# Fitting a helical minibinder to a mixed polar and nonpolar surface

A surface that mixes nonpolar side chains, acidic groups and exposed backbone poses a chemical problem: a binder must cover the greasy parts without stranding polar groups away from water. Here that surface belongs to a cytochrome c domain-containing protein from Streptomycetaceae, and the ranked designs are variants of a 74-residue minibinder. Nothing here is measured; every structure and outcome is a prediction.

Target: MRLPAEAVDGTVLIEVVRLSGLPAGRDDPYPGTVAAHWAGSDAAAALSLMASLPGSEQHRCGFSPGWSVRAYDEHLGAALFEAAFCFTCHEVRMRGTAVPPALATQYFDPESTQAQNLLSLFRGAHA

Starting binder: MSRYARRLERLLRSLRRFVRRSRRSGDPHAEVLAGIAKHIARLSRRLMRKPKITKAERRHAENVIRRLEAALAL

Predicted complex (target, then binder):
Amino acid sequence: MRLPAEAVDGTVLIEVVRLSGLPAGRDDPYPGTVAAHWAGSDAAAALSLMASLPGSEQHRCGFSPGWSVRAYDEHLGAALFEAAFCFTCHEVRMRGTAVPPALATQYFDPESTQAQNLLSLFRGAHA
Amino acid sequence: MSRYARRLERLLRSLRRFVRRSRRSGDPHAEVLAGIAKHIARLSRRLMRKPKITKAERRHAENVIRRLEAALAL
Repeated sequence: MRLPAEAVDGTVLIEVVRLSGLPAGRDDPYPGTVAAHWAGSDAAAALSLMASLPGSEQHRCGFSPGWSVRAYDEHLGAALFEAAFCFTCHEVRMRGTAVPPALATQYFDPESTQAQNLLSLFRGAHA
Repeated sequence: MSRYARRLERLLRSLRRFVRRSRRSGDPHAEVLAGIAKHIARLSRRLMRKPKITKAERRHAENVIRRLEAALAL
């Protein structure tokens, strides 16, 4: 998938969130429980894996994301981006001030090794 | 007035203790957390100097506190 390059370069901390639903409003984060924090080389490896996801064609699906990542710079303010992943829909939706509209909704190949590795990373994250 | 600054200072003390422990164990995350601590200290000092903070500044401080609390749960 395509990531906002400025935001990738600025990321020092990733929150992994096990999602419980969709946001109540446009400005609300995806609701869920923080499963892990990734920093340093772990954050860099996760971003590289996400960037390596092969694309796929758009299809109709009820977006039901199970996981998100929230990327932060060292100020820990608003997330540089939040990427919500629906592995059922093979769809990722990104939000954040660094996210151009062209990158906001993307589709990935769920059968790829990269997608399977990313899902394993999410499932391996716990408190 | 700056109850957010006081909360940040308490969390910052906890974060600095965690950084010291993490450095002793060789945890690669220690230096990232130390960088975070530096910026949190700057935020705390800025909030202490203001008699009244804006709604945006309050929301920012609340978000930073939440994320720092989550990071310290590591």

Initially, binder helix 2 presents H29, V32, I36 and H39 to the target, and helix 3 presents V64 and R67. All mutations are in the binder, and each trial modifies the baseline, the best design so far.

## Trial 1: H29A

Problem: A colleague thinks H29A weakens binding. Do the predictions agree?

Solution: Yes, predicted binding is weaker. Histidine lies against target A39 and hydrogen-bonds to its backbone and to target D42. Alanine is probably too small to replace these contacts, and the variant has no reliable pose.

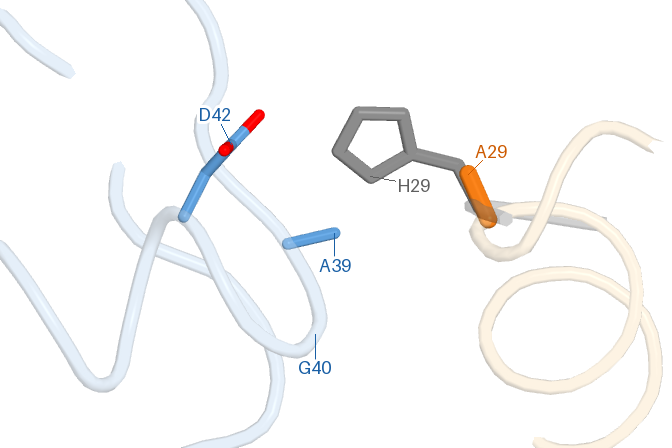
H29A overlaid on the baseline pose, with the old side chain gray, the new one orange, and target A39, G40 and D42 blue. Only one of the repeated predictions is pictured each time, with dashes for its possible hydrogen bonds; only those that persist from model to model count as bonds in the text.

## Trial 2: V64D+R67F

Problem: Does V64D+R67F favor or disfavor complex formation?

Solution: Formation is predicted to be disfavored. Binder V64 rests on target L76, while R67 hydrogen-bonds to target Y72 and the backbone of L76 and G77. The variant's placement is uncertain; either a charge beside leucine or the loss of arginine's donors could be responsible.

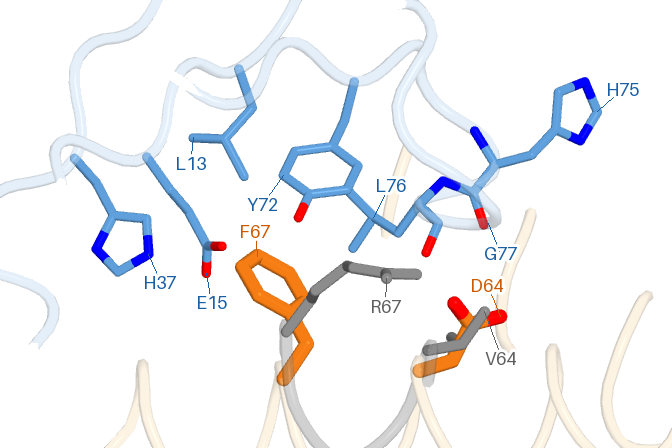
V64D+R67F overlaid near target Y72, L76 and G77.

## Trial 3: H29N+V32D

Problem: Does H29N+V32D make the binder stick better?

Solution: No, predicted binding stays roughly level, and the baseline stands. Asparagine trades histidine's contacts for packing on target G40 and a hydrogen bond to the S41 backbone. Aspartate only grazes target V12, where valine packs. A gain and a loss may be canceling.

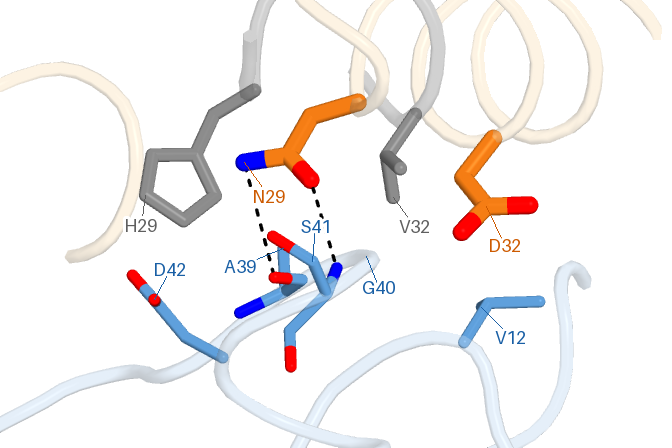
H29N+V32D near target V12, G40 and S41.

## Trial 4: R67Y

Problem: Assess whether R67Y damages binding.

Solution: It does; predicted binding suffers, and no dependable pose emerges. Tyrosine's hydroxyl probably cannot reproduce the spread of hydrogen bonds that arginine offers target Y72 and the nearby loop.

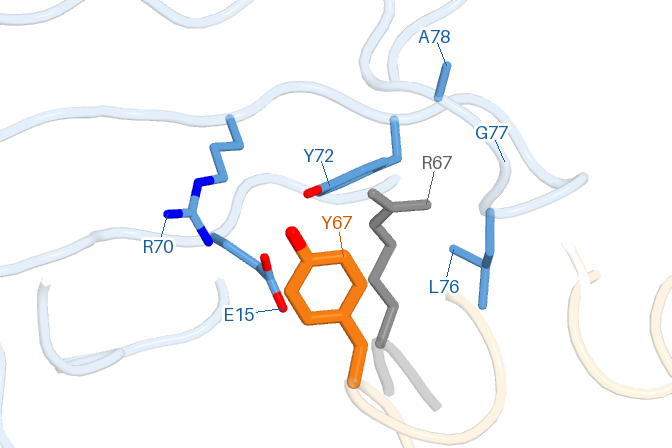
R67Y overlaid near target E15, R70 and Y72.

## Trial 5: N63Y+R67Q

Problem: Does N63Y+R67Q bind more poorly than the baseline?

Solution: Yes, it is predicted to. Binder N63 has no steady contact to lose, whereas glutamine lacks the reach and charge of R67. That makes position 67 the likelier cause, but the pose is unresolved and neither mutation is tested alone.

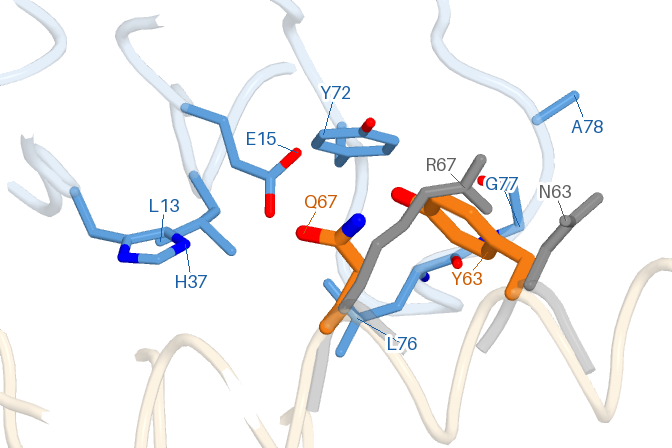
N63Y+R67Q overlaid near target Y72, G77 and A78.

## Trial 6: H39R+A70E

Problem: Is complex formation favored or disfavored by H39R+A70E?

Solution: Disfavored, according to the prediction. Binder H39 hydrogen-bonds to target E74 and lies against E74 and H75, while binder A70 brushes target H37. Arginine may fit poorly despite complementing the acid, though without a trustworthy pose the new glutamate is also suspect.

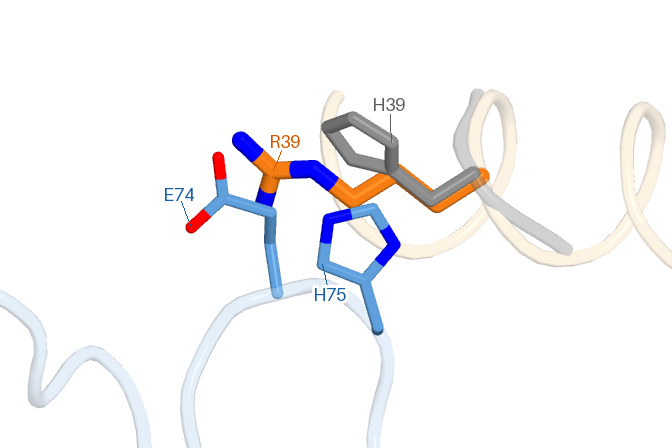
H39R overlaid near target E74 and H75.

## Trial 7: R67P

Problem: Does R67P improve the binder's grip?

Solution: No, modeled binding is worse, with no clear docking position. Proline cannot donate arginine's hydrogen bonds to the target and may also distort helix 3.

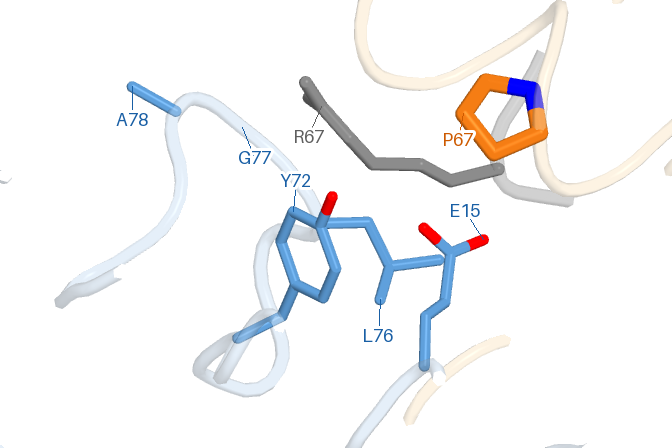
R67P overlaid near target Y72, L76 and G77.

## Trial 8: I36R+R67Y

Problem: Assess whether I36R+R67Y harms binding.

Solution: It does; computed binding is weaker and the pose uncertain. Binder I36 normally covers target L76, where a charge seems unsuitable. However, R67Y is already unfavorable alone, so the effect of I36R is unknown.

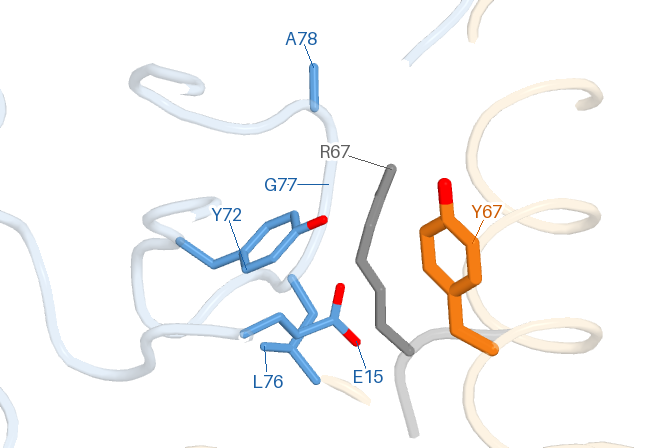
R67Y overlaid near target E15, Y72 and L76.

## Trial 9: H29N

Problem: A colleague expects H29N to weaken binding. Does it?

Solution: No, predicted binding is far stronger, and H29N enters the baseline. Asparagine keeps the hydrogen bonds to target D42 and the A39 backbone, adds bonds to the backbone and side chain of target S41, and packs against G40. Its compact amide, both donor and acceptor, seems well matched to this polar stretch.

Elsewhere, binder V32 meets target G40 and binder L68 meets target L76, although binder H39 loses its bond to target E74. Comparison with trial 3 implies that V32D cancels this benefit.

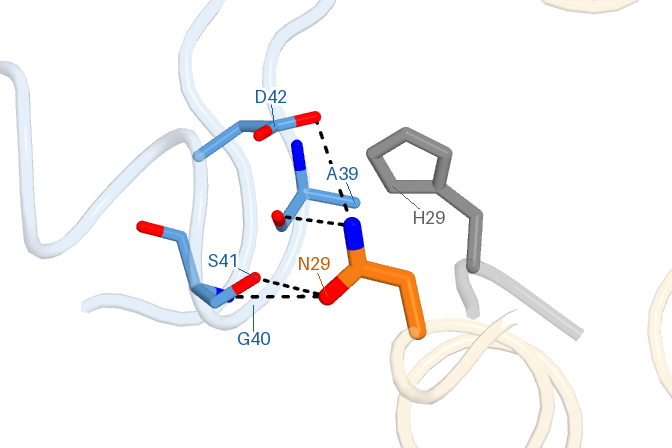
H29N near target A39, G40, S41 and D42.

## Trial 10: N29Y+V32I

Problem: Does N29Y+V32I favor or disfavor the complex?

Solution: The complex is predicted to be favored, and both mutations join the baseline. Tyrosine gives up asparagine's hydrogen bonds but still rests on target A39, while isoleucine contacts target V12 instead of G40.

The binder shifts, so its R67 gains a salt bridge to target E15 and its H39 a hydrogen bond to target H75. These gains may outweigh packing lost near the binder's C terminus. This trial cannot apportion the credit.

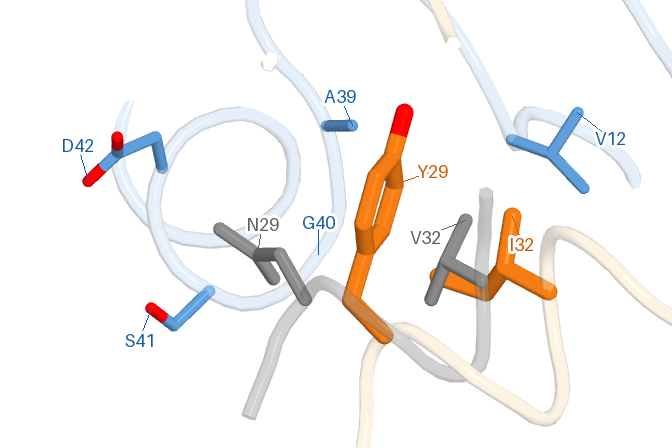
N29Y+V32I near target V12, A39 and G40.

## Trial 11: Y29N

Problem: Does Y29N make this baseline stick better?

Solution: No, predicted binding is far worse. Asparagine recovers hydrogen bonds to target A39 and S41, but not D42, and the pose shifts again. With binder I32 present, tyrosine is clearly preferred, suggesting that the best residue at 29 depends on its neighbor one helical turn away.

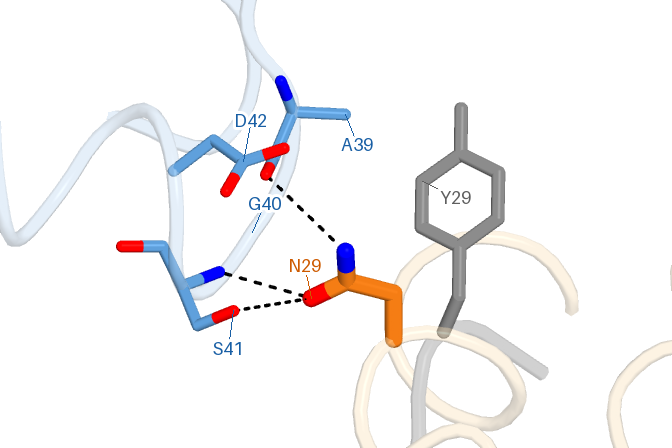
Y29N near target A39, G40, S41 and D42.

## Trial 12: R66M+L68Q

Problem: Assess whether R66M+L68Q damages binding.

Solution: It does; modeled binding suffers greatly, leaving no credible pose. Binder R66 and L68 only skim target E15 and L76, respectively, so direct contacts explain little. Lost charge attraction or disturbed packing within the binder may contribute.

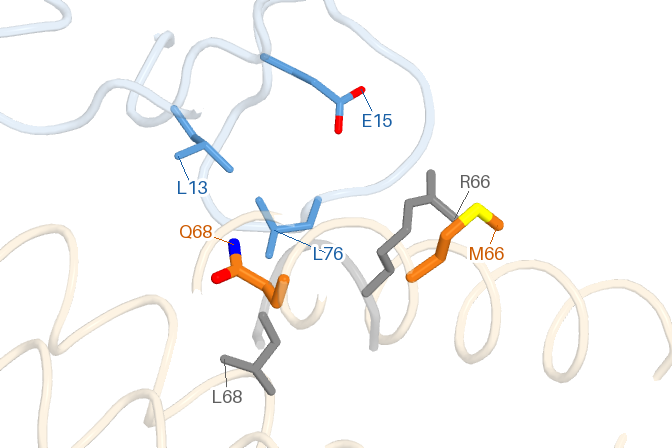
R66M+L68Q near target L13, E15 and L76.

## Trial 13: H39M+V64A

Problem: Is a colleague justified in expecting poorer binding from H39M+V64A?

Solution: Yes, predicted binding is much poorer, and placement is unreliable. Methionine cannot reproduce histidine's hydrogen bond to target H75, and alanine offers target L76 less surface than valine. Either could loosen the hold on this loop.

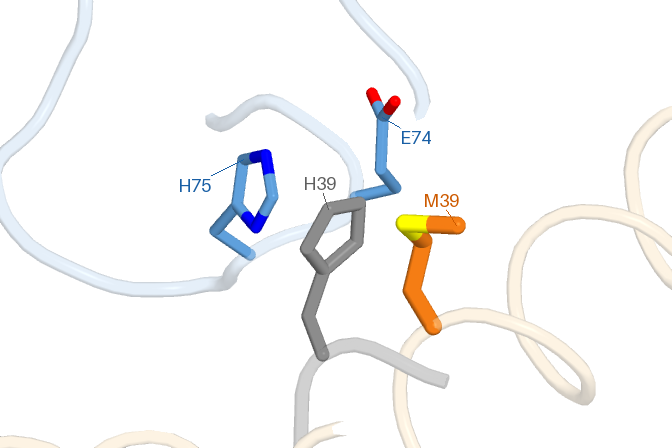
H39M near target E74 and H75.

## Trial 14: G35N

Problem: Is complex formation favored or disfavored by G35N?

Solution: Disfavored, in the prediction. Both glycine and asparagine make only glancing contact with target E74, and binder Y29 gains packing on target G40. The contacts do not explain this result.

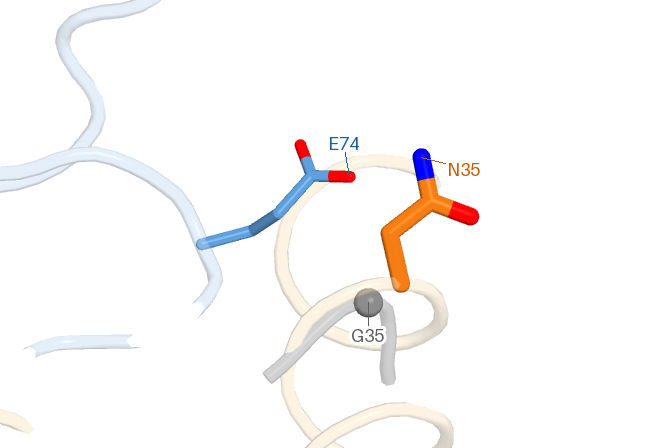
G35N near target E74.

## Trial 15: N63D+V64S

Problem: Does N63D+V64S help the binder stick?

Solution: No, computed binding is far worse, with no settled pose. Binder N63 has no consistent partner, but V64 sits against target L76. A small polar serine probably covers that leucine poorly, although the added charge at 63 could also matter.

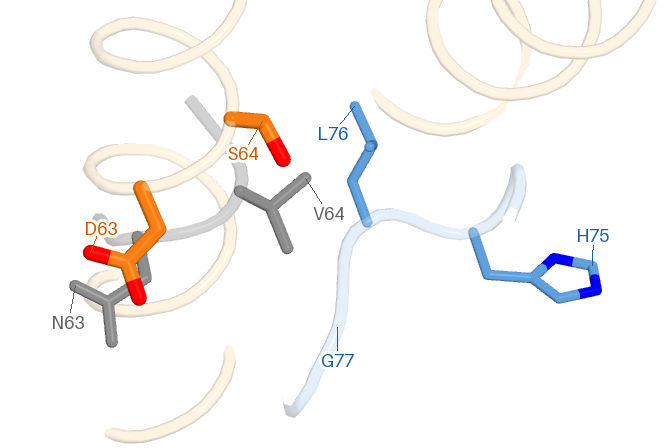
N63D+V64S near target H75, L76 and G77.

## Trial 16: I65E+L68K

Problem: Assess whether I65E+L68K impairs binding.

Solution: It does; predicted binding falls sharply, and the variant cannot be placed with confidence. Binder I65 makes no steady target contact, and L68 scarcely reaches target L76. Putting charges at these nonpolar positions may disrupt the binder's own helix packing.

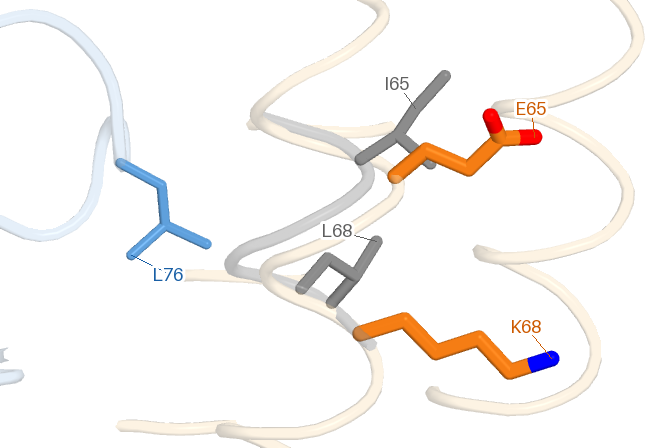
I65E+L68K overlaid near target L76.

## Trial 17: R10E+A71I

Problem: A colleague suspects that R10E+A71I binds more poorly. Does it?

Solution: No, it is predicted to bind more strongly, and both mutations enter the baseline. Unlike alanine, isoleucine reaches L13 and H37 on the target's strands. Binder position 10 makes no steady contact before or after, so the added nonpolar packing is a plausible cause, though it is not isolated.

The pose also moves. Binder Y29 gains packing on target W38 and hydrogen bonds to target D42 and the A39 backbone, while binder H39 and R67 lose their hydrogen bonds to the target loop.

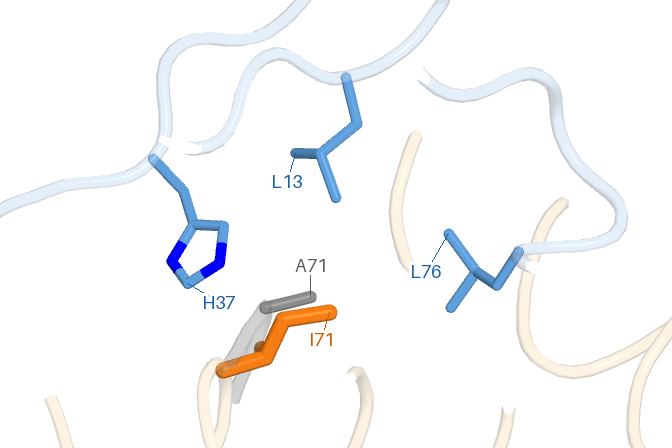
A71I near target L13, H37 and L76, with the old binder laid onto the new pose.

## Trial 18: I36F+I71F

Problem: Does I36F+I71F favor or disfavor complex formation?

Solution: Formation is predicted to be strongly disfavored, with no convincing pose. Binder I36 fits against target E74 and L76, and binder I71 against target L13 and H37. A rigid aromatic ring may be too bulky at either site.

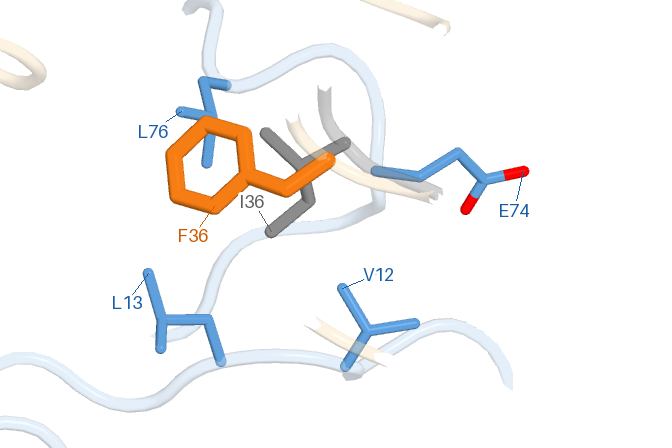
I36F overlaid near target V12, L13, E74 and L76.

## Trial 19: Y29F+H60R

Problem: Does Y29F+H60R make the binder stick better?

Solution: No, predicted binding is far worse. Phenylalanine lies against target L13, H37 and A39 but cannot make tyrosine's hydrogen bonds. Binder position 60 only brushes target H75 with either residue. The missing hydroxyl is the likelier cause, although H60R cannot be excluded.

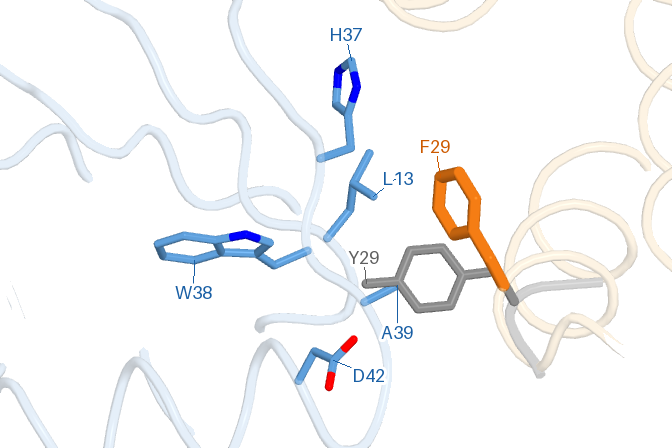
Y29F near target L13, H37, W38, A39 and D42.

## R10E+H29Y+V32I+A71I and what the target wants

The best design overall comes from trial 17 and is predicted to bind far better than the start.

Final binder: MSRYARRLEELLRSLRRFVRRSRRSGDPYAEILAGIAKHIARLSRRLMRKPKITKAERRHAENVIRRLEAILAL

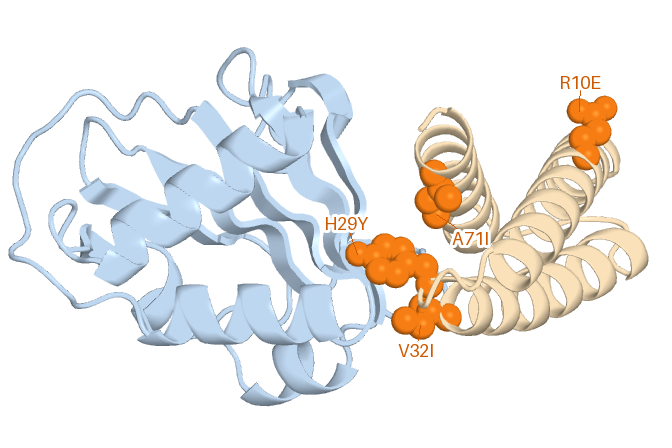
The final complex, with the target pale blue, the binder pale orange and side chains that differ from the start as orange spheres.

The predictions favor tyrosine at binder position 29, packing on target W38 and A39 and hydrogen-bonding to D42 and the A39 backbone. Its neighbor I32 ends up against target A39 and G40. Asparagine at 29 does well with valine at 32, but falls far short of tyrosine alongside isoleucine.

They also favor aliphatic side chains around target L76, supplied by binder I36, V64 and L68, with binder I71 covering target L13 and H37. Binder H39 lies along target E74 and H75. Position 67 appears to need arginine, which pairs with target E15 and hydrogen-bonds to Y72 despite the like charge of target R70 nearby.

The predictions argue against replacing binder R67, shrinking position 29 to alanine or placing asparagine at 35. Paired mutations suggest also avoiding aspartate at 32, polar or charged replacements around target L76, phenylalanine at 29, 36 or 71, and the loss of binder H39.